Designing a nanobody against TFB5

The target is TFB5, a subunit of the general transcription and DNA repair factor IIH, from Dikarya: MPKAQKGALLQCDPPQMAMVRKIDRESGHAYILEEIDDRTCLVKENKVEEIKAKVKELMDAAMGMDEDDNDDKDSDLD

The starting nanobody is: QVQLVESGGGLVQPGGSLRLSCAASGSNFSSNVRGWYRQAPGKQRELVAHIFSDSSTKYADSVKGRFTISRDNAKNTVYLQMNSLKPEDTAVYYCNEFVADPPDSFGLRIYRASSWGQGTQVTVSS

This is the structural model for those sequences.
């Protein structure tokens, strides 16, 4: 009966969904109740703000690091 | 507040069909997500089907091929056509609505469950 038992739907583009799944996997499946498709999942309602914050952190890091790492560390490891 | 009213439940024989309706008032139906859930006595409520604002649908594996969710935006109503009914489909069927949070700048959309109907009983028995 209470709506809190249902969780919340999280919808985003596939790249962001990949971030959501990564966060869930690394936490030991603390967030996702059900995967629906590549753009949609059901998450625990009490975890919505937490997963939003973690996705934002990943998004912010990606935007801040998009070109300032010009030493090509990943390719230099060869 | 959105009010949801389920109807169309009843007693039906195995192999029979029912069509459930969920009429809504008080919200912009086309921007929300609607779903059907069911709960048998002593069991957890489980997803049956969702219909999204773009009319895409998702079904629980146990009902795929037998149930069809649809909507009529002009009537603010969502339907669940249930065919080939089985005794294990016996439950109270609830519709609900997920309402979108305000969009944020990074494109992640949250829909929160805001309303449930009172439920309609479906009984599949001879």
């Amino acid at each position: 009966m209470p709506k809190a038992q249902k969780g919340a739907l999280l919808q985003c583009d596939p790249p962001q969904m990949a971030m959501v799944r990564k966060i869930d996997r690394e936490s030991g499946h603390a967030y996702i109740l059900e995967e629906i498709d590549d753009r949609t999942c059901l998450v625990k309602e009490n975890k919505v703000e937490e997963i939003k914050a973690k996705v934002k952190e990943l998004m912010d890091a990606a935007m801040g690091m998009d070109e300032d790492d010009n030493d090509d560390k990943d390719s230099d490891l060869d | 507040q959105v009010q949801l009213v389920e109807s169309g439940g009843g007693l039906v024989q195995p192999g029979g069909s029912l069509r459930l309706s969920c009429a809504a008032s008080g919200s912009n139906f086309s921007s929300n997500v609607r779903g059907w859930y069911r709960q048998a006595p002593g069991k957890q409520r489980e997803l049956v089907a969702h219909i999204f604002s773009d009319s895409s649908t998702k079904y629980a594996d146990s009902v795929k091929g037998r149930f069809t969710i649809s909507r009529d935006n002009a009537k603010n109503t969502v339907y669940l056509q249930m065919n080939s009914l089985k005794p294990e489909d016996t439950a109270v069927y609830y519709c609900n609505e997920f309402v979108a949070d305000p969009p944020d700048s990074f494109g992640l959309r949250i829909y929160r469950a805001s309303s449930w109907g009172q439920g309609t009983q479906v009984t599949v028995s001879s």

The site centres on the target's strand around L9, L10 and Q11, flanked by a helix bearing V48, K52 and V55 and by strands bearing I36, D37 and L42. The binder's CDR3 pairs with the central strand, backbone to backbone. Numbering is sequential along each chain, not by an antibody scheme. All structures and outcomes here are computer predictions, not measurements. Each variant is compared with the parent, the best design so far, and mutations are always in the binder.

What do F98Y and L108I do together? In CDR3, F98 rests against target L9 and L42, and L108 against target L10 and V55. The variant ties with the parent in silico and is set aside. I108 keeps both partners, while Y98 keeps only L9. These conservative swaps seem to be tolerated.

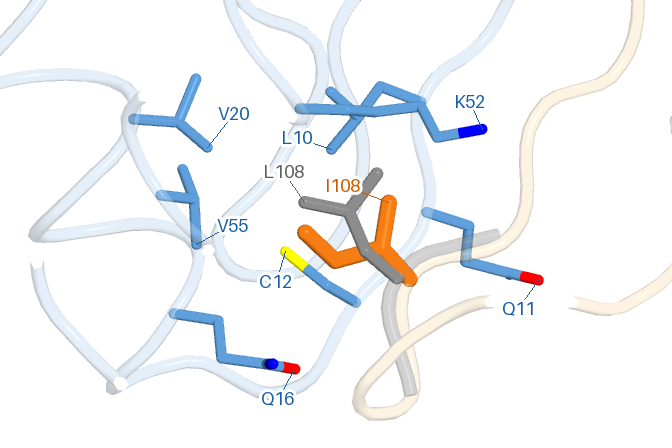
L108I near target L10 and V55, with the old side chain gray, the new one orange and target residues blue. The close-ups each come from a single predicted structure, whose polar contacts are dashed; the text counts only contacts that most of the models share.

How about K58Y with F98W? K58, in CDR2, forms a salt bridge with target D37, and F98 lies on target L9 and L42. This pair outperforms the parent in silico and is carried forward. Y58 trades the salt bridge for contact with target I36, while W98 keeps its partners and adds target A8. Broader nonpolar contact may explain the gain, though neither mutation is tested alone.

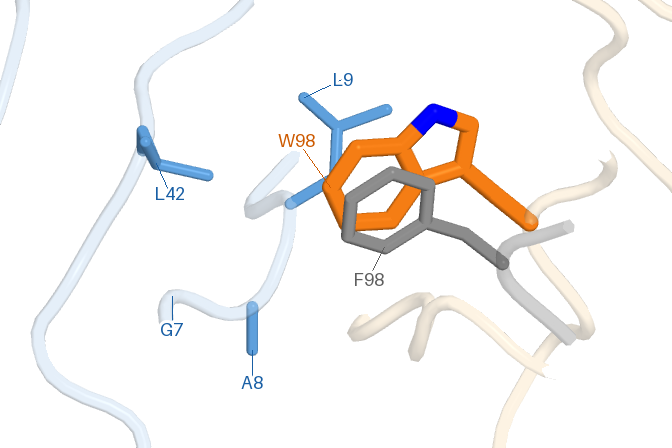
F98W beside target A8, L9 and L42.

Does S105V matter? S105, in CDR3, has no lasting contact with the target. The computed outcome is about the same, so the parent stays. Valine finds no steady partner either, which probably explains why.

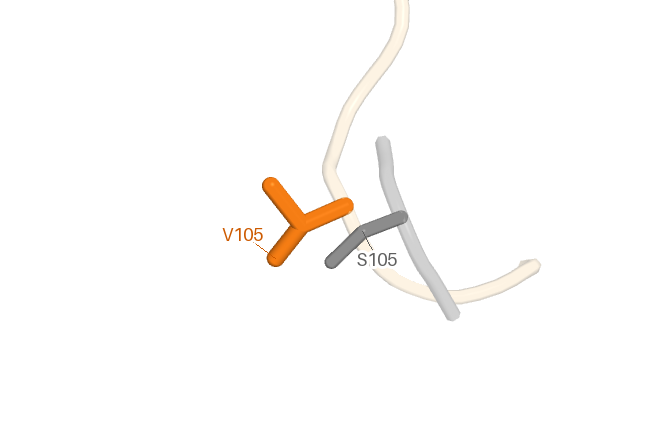
S105V, with no target residue close enough to draw.

And A113I? This CDR3 alanine also lacks a steady target contact. The variant outperforms in silico and becomes the parent. I113 only grazes target Q5 and G7, and binder V33 loses touch with target L9, so the contacts do not readily explain the gain.

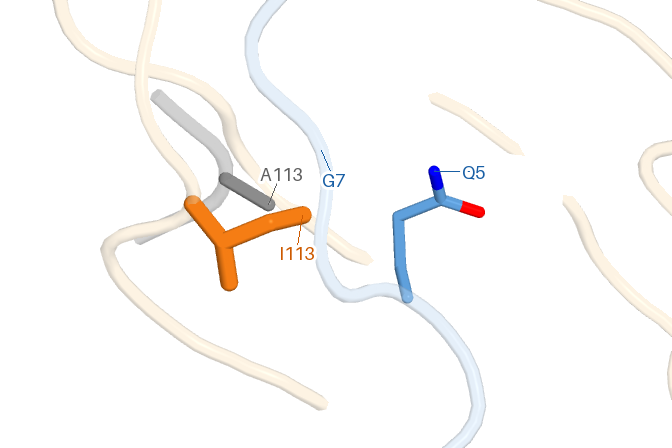
A113I near target Q5 and G7.

What happens with D104T and L108A? D104, in CDR3, brushes target K52, and L108 sits against target L10 and V55. The variant draws level in silico and is not kept. T104 settles against K52, A108 makes only faint contacts, and binder R112 gains a salt bridge with target E45. Gains may offset the lost leucine packing.

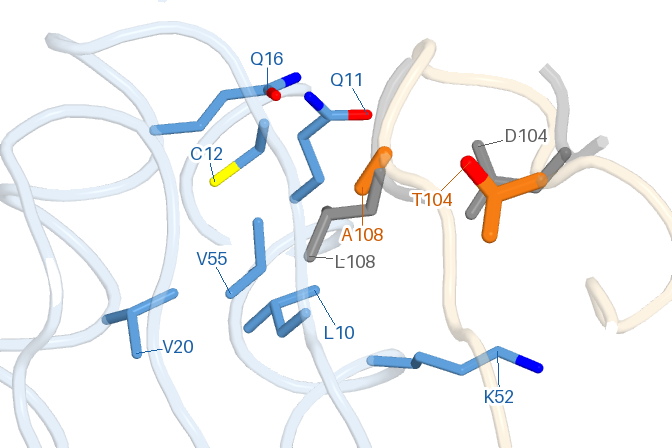
L108A and D104T, with target L10, K52 and V55.

What does I110V change? I110, in CDR3, nestles among target L10, V48 and K52. Little changes in silico, and isoleucine stays. Valine reaches the same residues, suggesting that a slightly smaller branched side chain suffices.

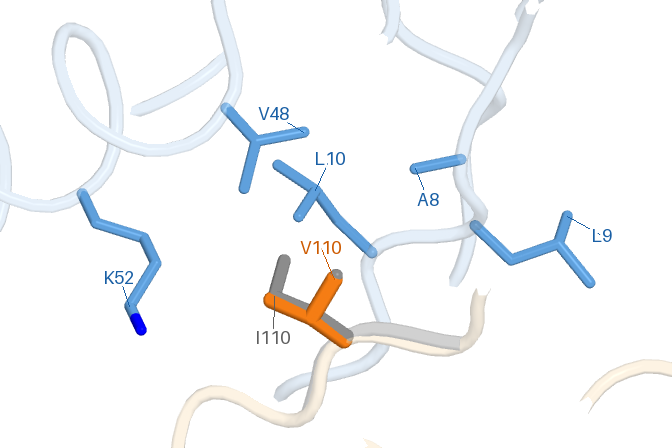
I110V among target L10, V48 and K52.

What about Y58N, S105V and F106G together? Y58 touches target I36, and S105 has no steady partner. F106, in CDR3, lies on target K56 and M59, its backbone hydrogen-bonded to target Q16. The variant outperforms in silico by a wide margin and becomes the parent. N58 keeps I36 and adds a hydrogen bond to target T40, while G106 retains only the backbone bond and V105 stays free. In the binder's framework, R45 gains a hydrogen bond to the backbone of target K3, and L47 meets I36. Binder D101 also no longer sits near the like charge of target E49, though binder R112 loses its salt bridge there. The nanobody may be seated better overall, but no single mutation can be credited.

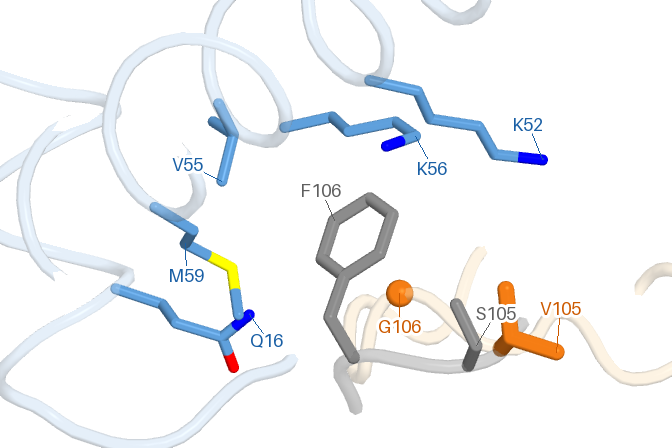
F106G and S105V, with target Q16, K56 and M59.

How do F52V, S56R and Y111E fare? In CDR2, F52 leans on target Q11 and S56 skims it. Y111, in CDR3, packs against target L9 and pairs with its backbone. The variant underperforms badly in silico and is dropped. V52 and R56 hardly reach Q11, E111 keeps only the backbone bond, and binder R45 loses target P2 and K3. Removing both aromatic rings and placing a charge near a leucine are plausible causes, though they cannot be separated.

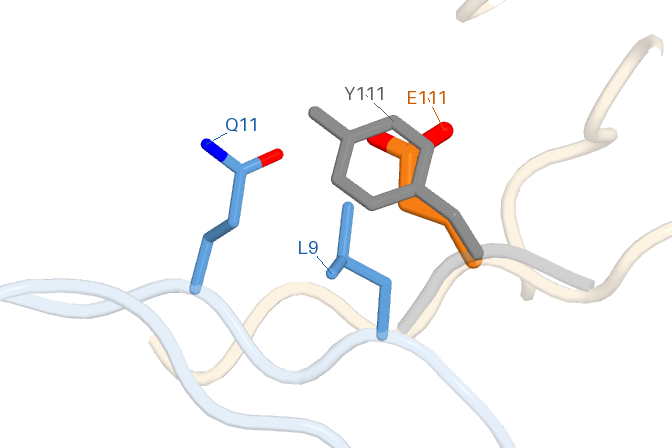
Y111E beside target L9 and Q11.

What does G106Y do? G106 meets the target through its backbone bond to Q16. The result is a tie in silico, and glycine stays. Tyrosine lies on target K56 and M59 but loses that bond, perhaps an even trade.

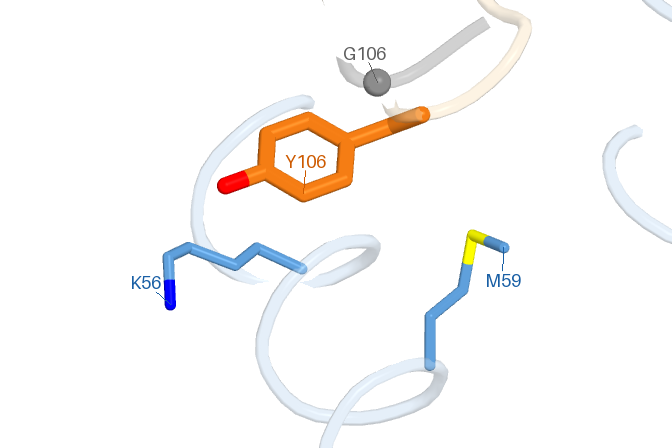
G106Y near target K56 and M59.

And G106L, at the same glycine bonded to target Q16? It too matches the parent in silico and is not adopted. Leucine keeps the bond and touches target K52 and K56, while some packing fades elsewhere, including binder L108 on target L10.

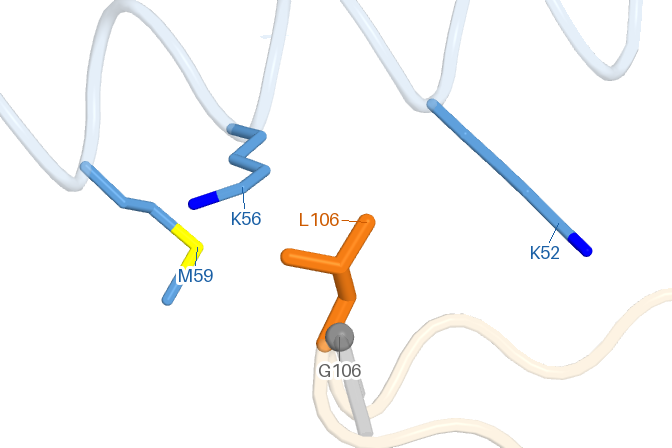
G106L near target K52, K56 and M59.

What if G106R puts a charge on that Q16-bonded position? The computed outcome is again unchanged, and the parent stands. Arginine keeps the backbone bond without adding steady contacts. Such varied side chains are tolerated here that losing phenylalanine's bulk seems unlikely to explain the earlier large gain by itself.

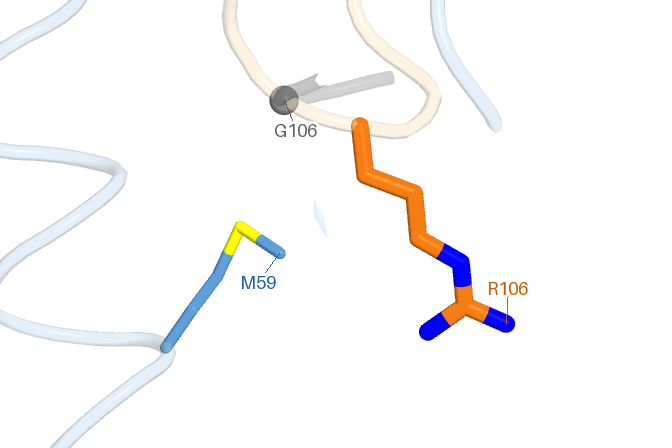
G106R near target M59.

What about G107Y next door? G107 lightly touches target Q11, C12 and Q16. The variant performs on par in silico and is left behind. Y107 reaches target K56 and M59, but binder G106 and L108 lose their hold on Q16, so the changes may cancel.

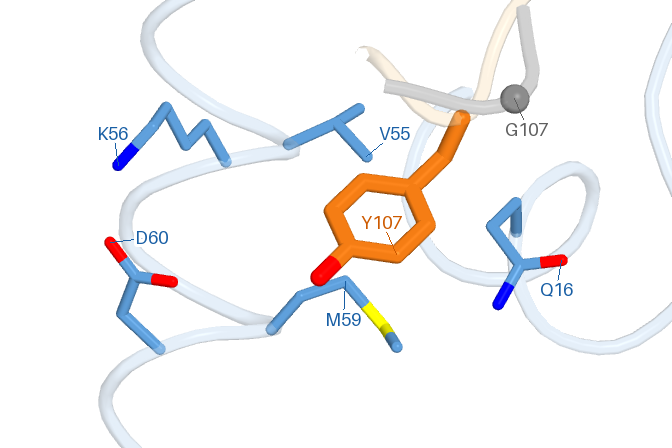
G107Y with target Q16, K56 and M59.

What follows from F52D, N58Q and G107K? F52 rests on target Q11, N58 touches target I36 and bonds to target T40, and G107 skims target Q11, C12 and Q16. In silico the variant underperforms by a large margin and is discarded. D52 scarcely meets Q11, and Q58 keeps T40 but loses I36. K107 contacts Q16, while binder G106 loses its bond there. Both variants that replace F52 suffer, hinting that its ring matters, although each carries other mutations.

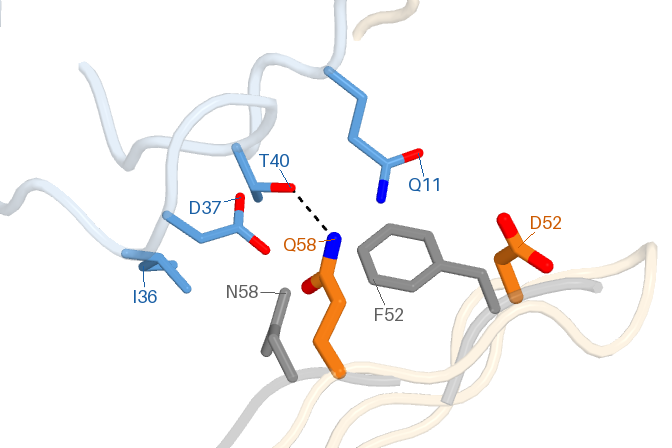
N58Q and F52D, with target Q11, I36 and T40.

How does R109F compare? R109, in CDR3, pairs backbones with target Q11 and also packs against it. The two designs are about even in silico, so arginine stays. F109 loses the packing but keeps the backbone bond, probably the more important interaction.

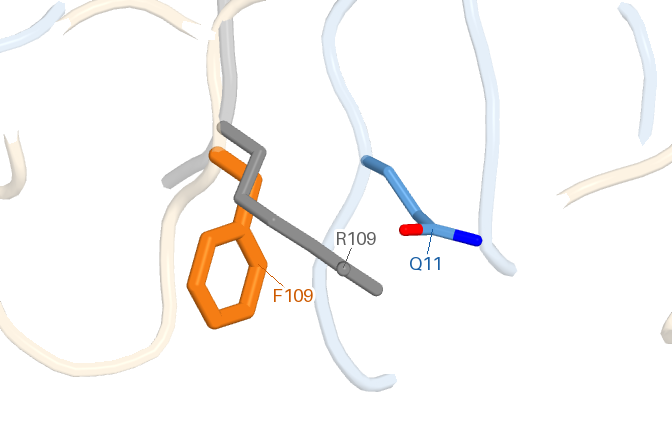
R109F beside target Q11.

And R109V, replacing the same partner of target Q11? This also makes no clear difference in silico and is not kept. The backbone bond again survives. Binder R45 loses target K3 without evident cost, so that contact alone is unlikely to account for the large swings.

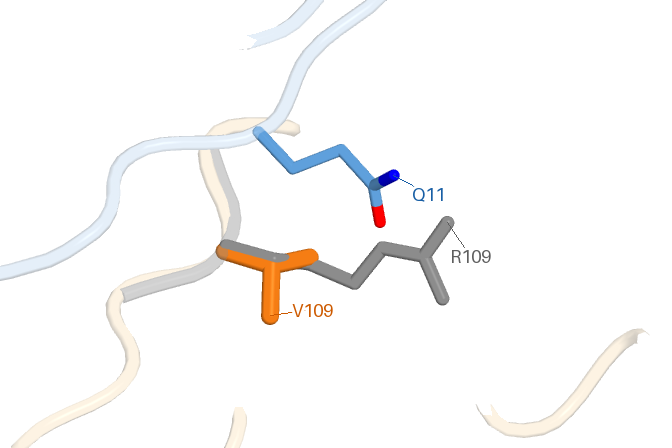
R109V beside target Q11.

What comes of H50Y, G107S and Y111L? H50, in CDR2, and Y111 both lie against target L9, while G107 brushes target Q11, C12 and Q16. The variant underperforms heavily in silico, and the parent stays. Y50 adds target I36, S107 hydrogen-bonds to target D13 and Q16, and L111 keeps L9. Yet binder R45 and L47 lose target K3 and I36, respectively. Tyrosine at 50 may displace the framework, or the Y111 ring may be missed, but the contacts do not settle it.

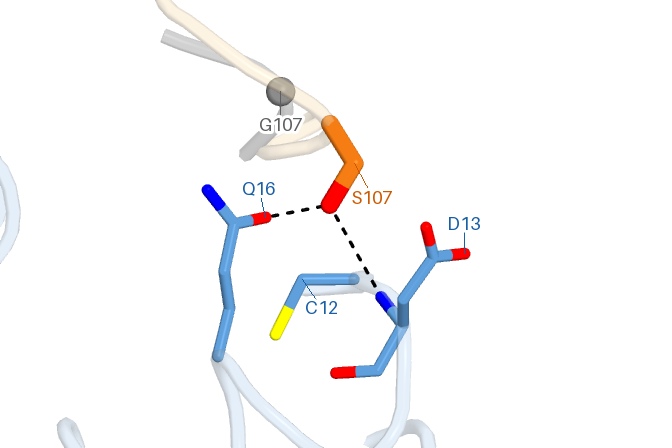
G107S with target C12, D13 and Q16.

The best design overall carries K58N (by way of tyrosine), F98W, S105V, F106G and A113I. It far outperforms the start in silico, with a confidently predicted interface. Its sequence is: QVQLVESGGGLVQPGGSLRLSCAASGSNFSSNVRGWYRQAPGKQRELVAHIFSDSSTNYADSVKGRFTISRDNAKNTVYLQMNSLKPEDTAVYYCNEWVADPPDVGGLRIYRISSWGQGTQVTVSS

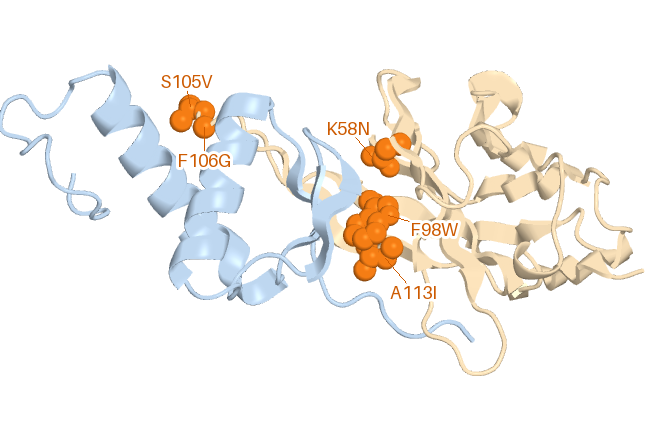
The final complex, with the target pale blue, the binder pale orange and side chains that differ from the start as orange spheres.

So what does this target want from a binder? The predictions favor a CDR3 that pairs with the target strand through the backbones of binder positions 109 and 111, with a fairly free choice of side chain at 109. Nonpolar side chains flank that pairing: W98 over target A8, L9 and L42, and L108 and I110 between target L10 and the helix, where similar branched residues also serve. Isoleucine is favored over alanine at 113.

Around this core, the favored binder has N58 bonding to target T40, D104 and R112 forming salt bridges with target K52 and E45, and framework residues against the target's N-terminus and I36. Binder positions 105 and 106 tolerate varied side chains, and extra bulk at 106 or 107 brings no predicted benefit. The predictions argue against replacing binder F52 or Y111 with smaller or acidic residues, and for caution at H50, although that evidence comes only from combined mutations.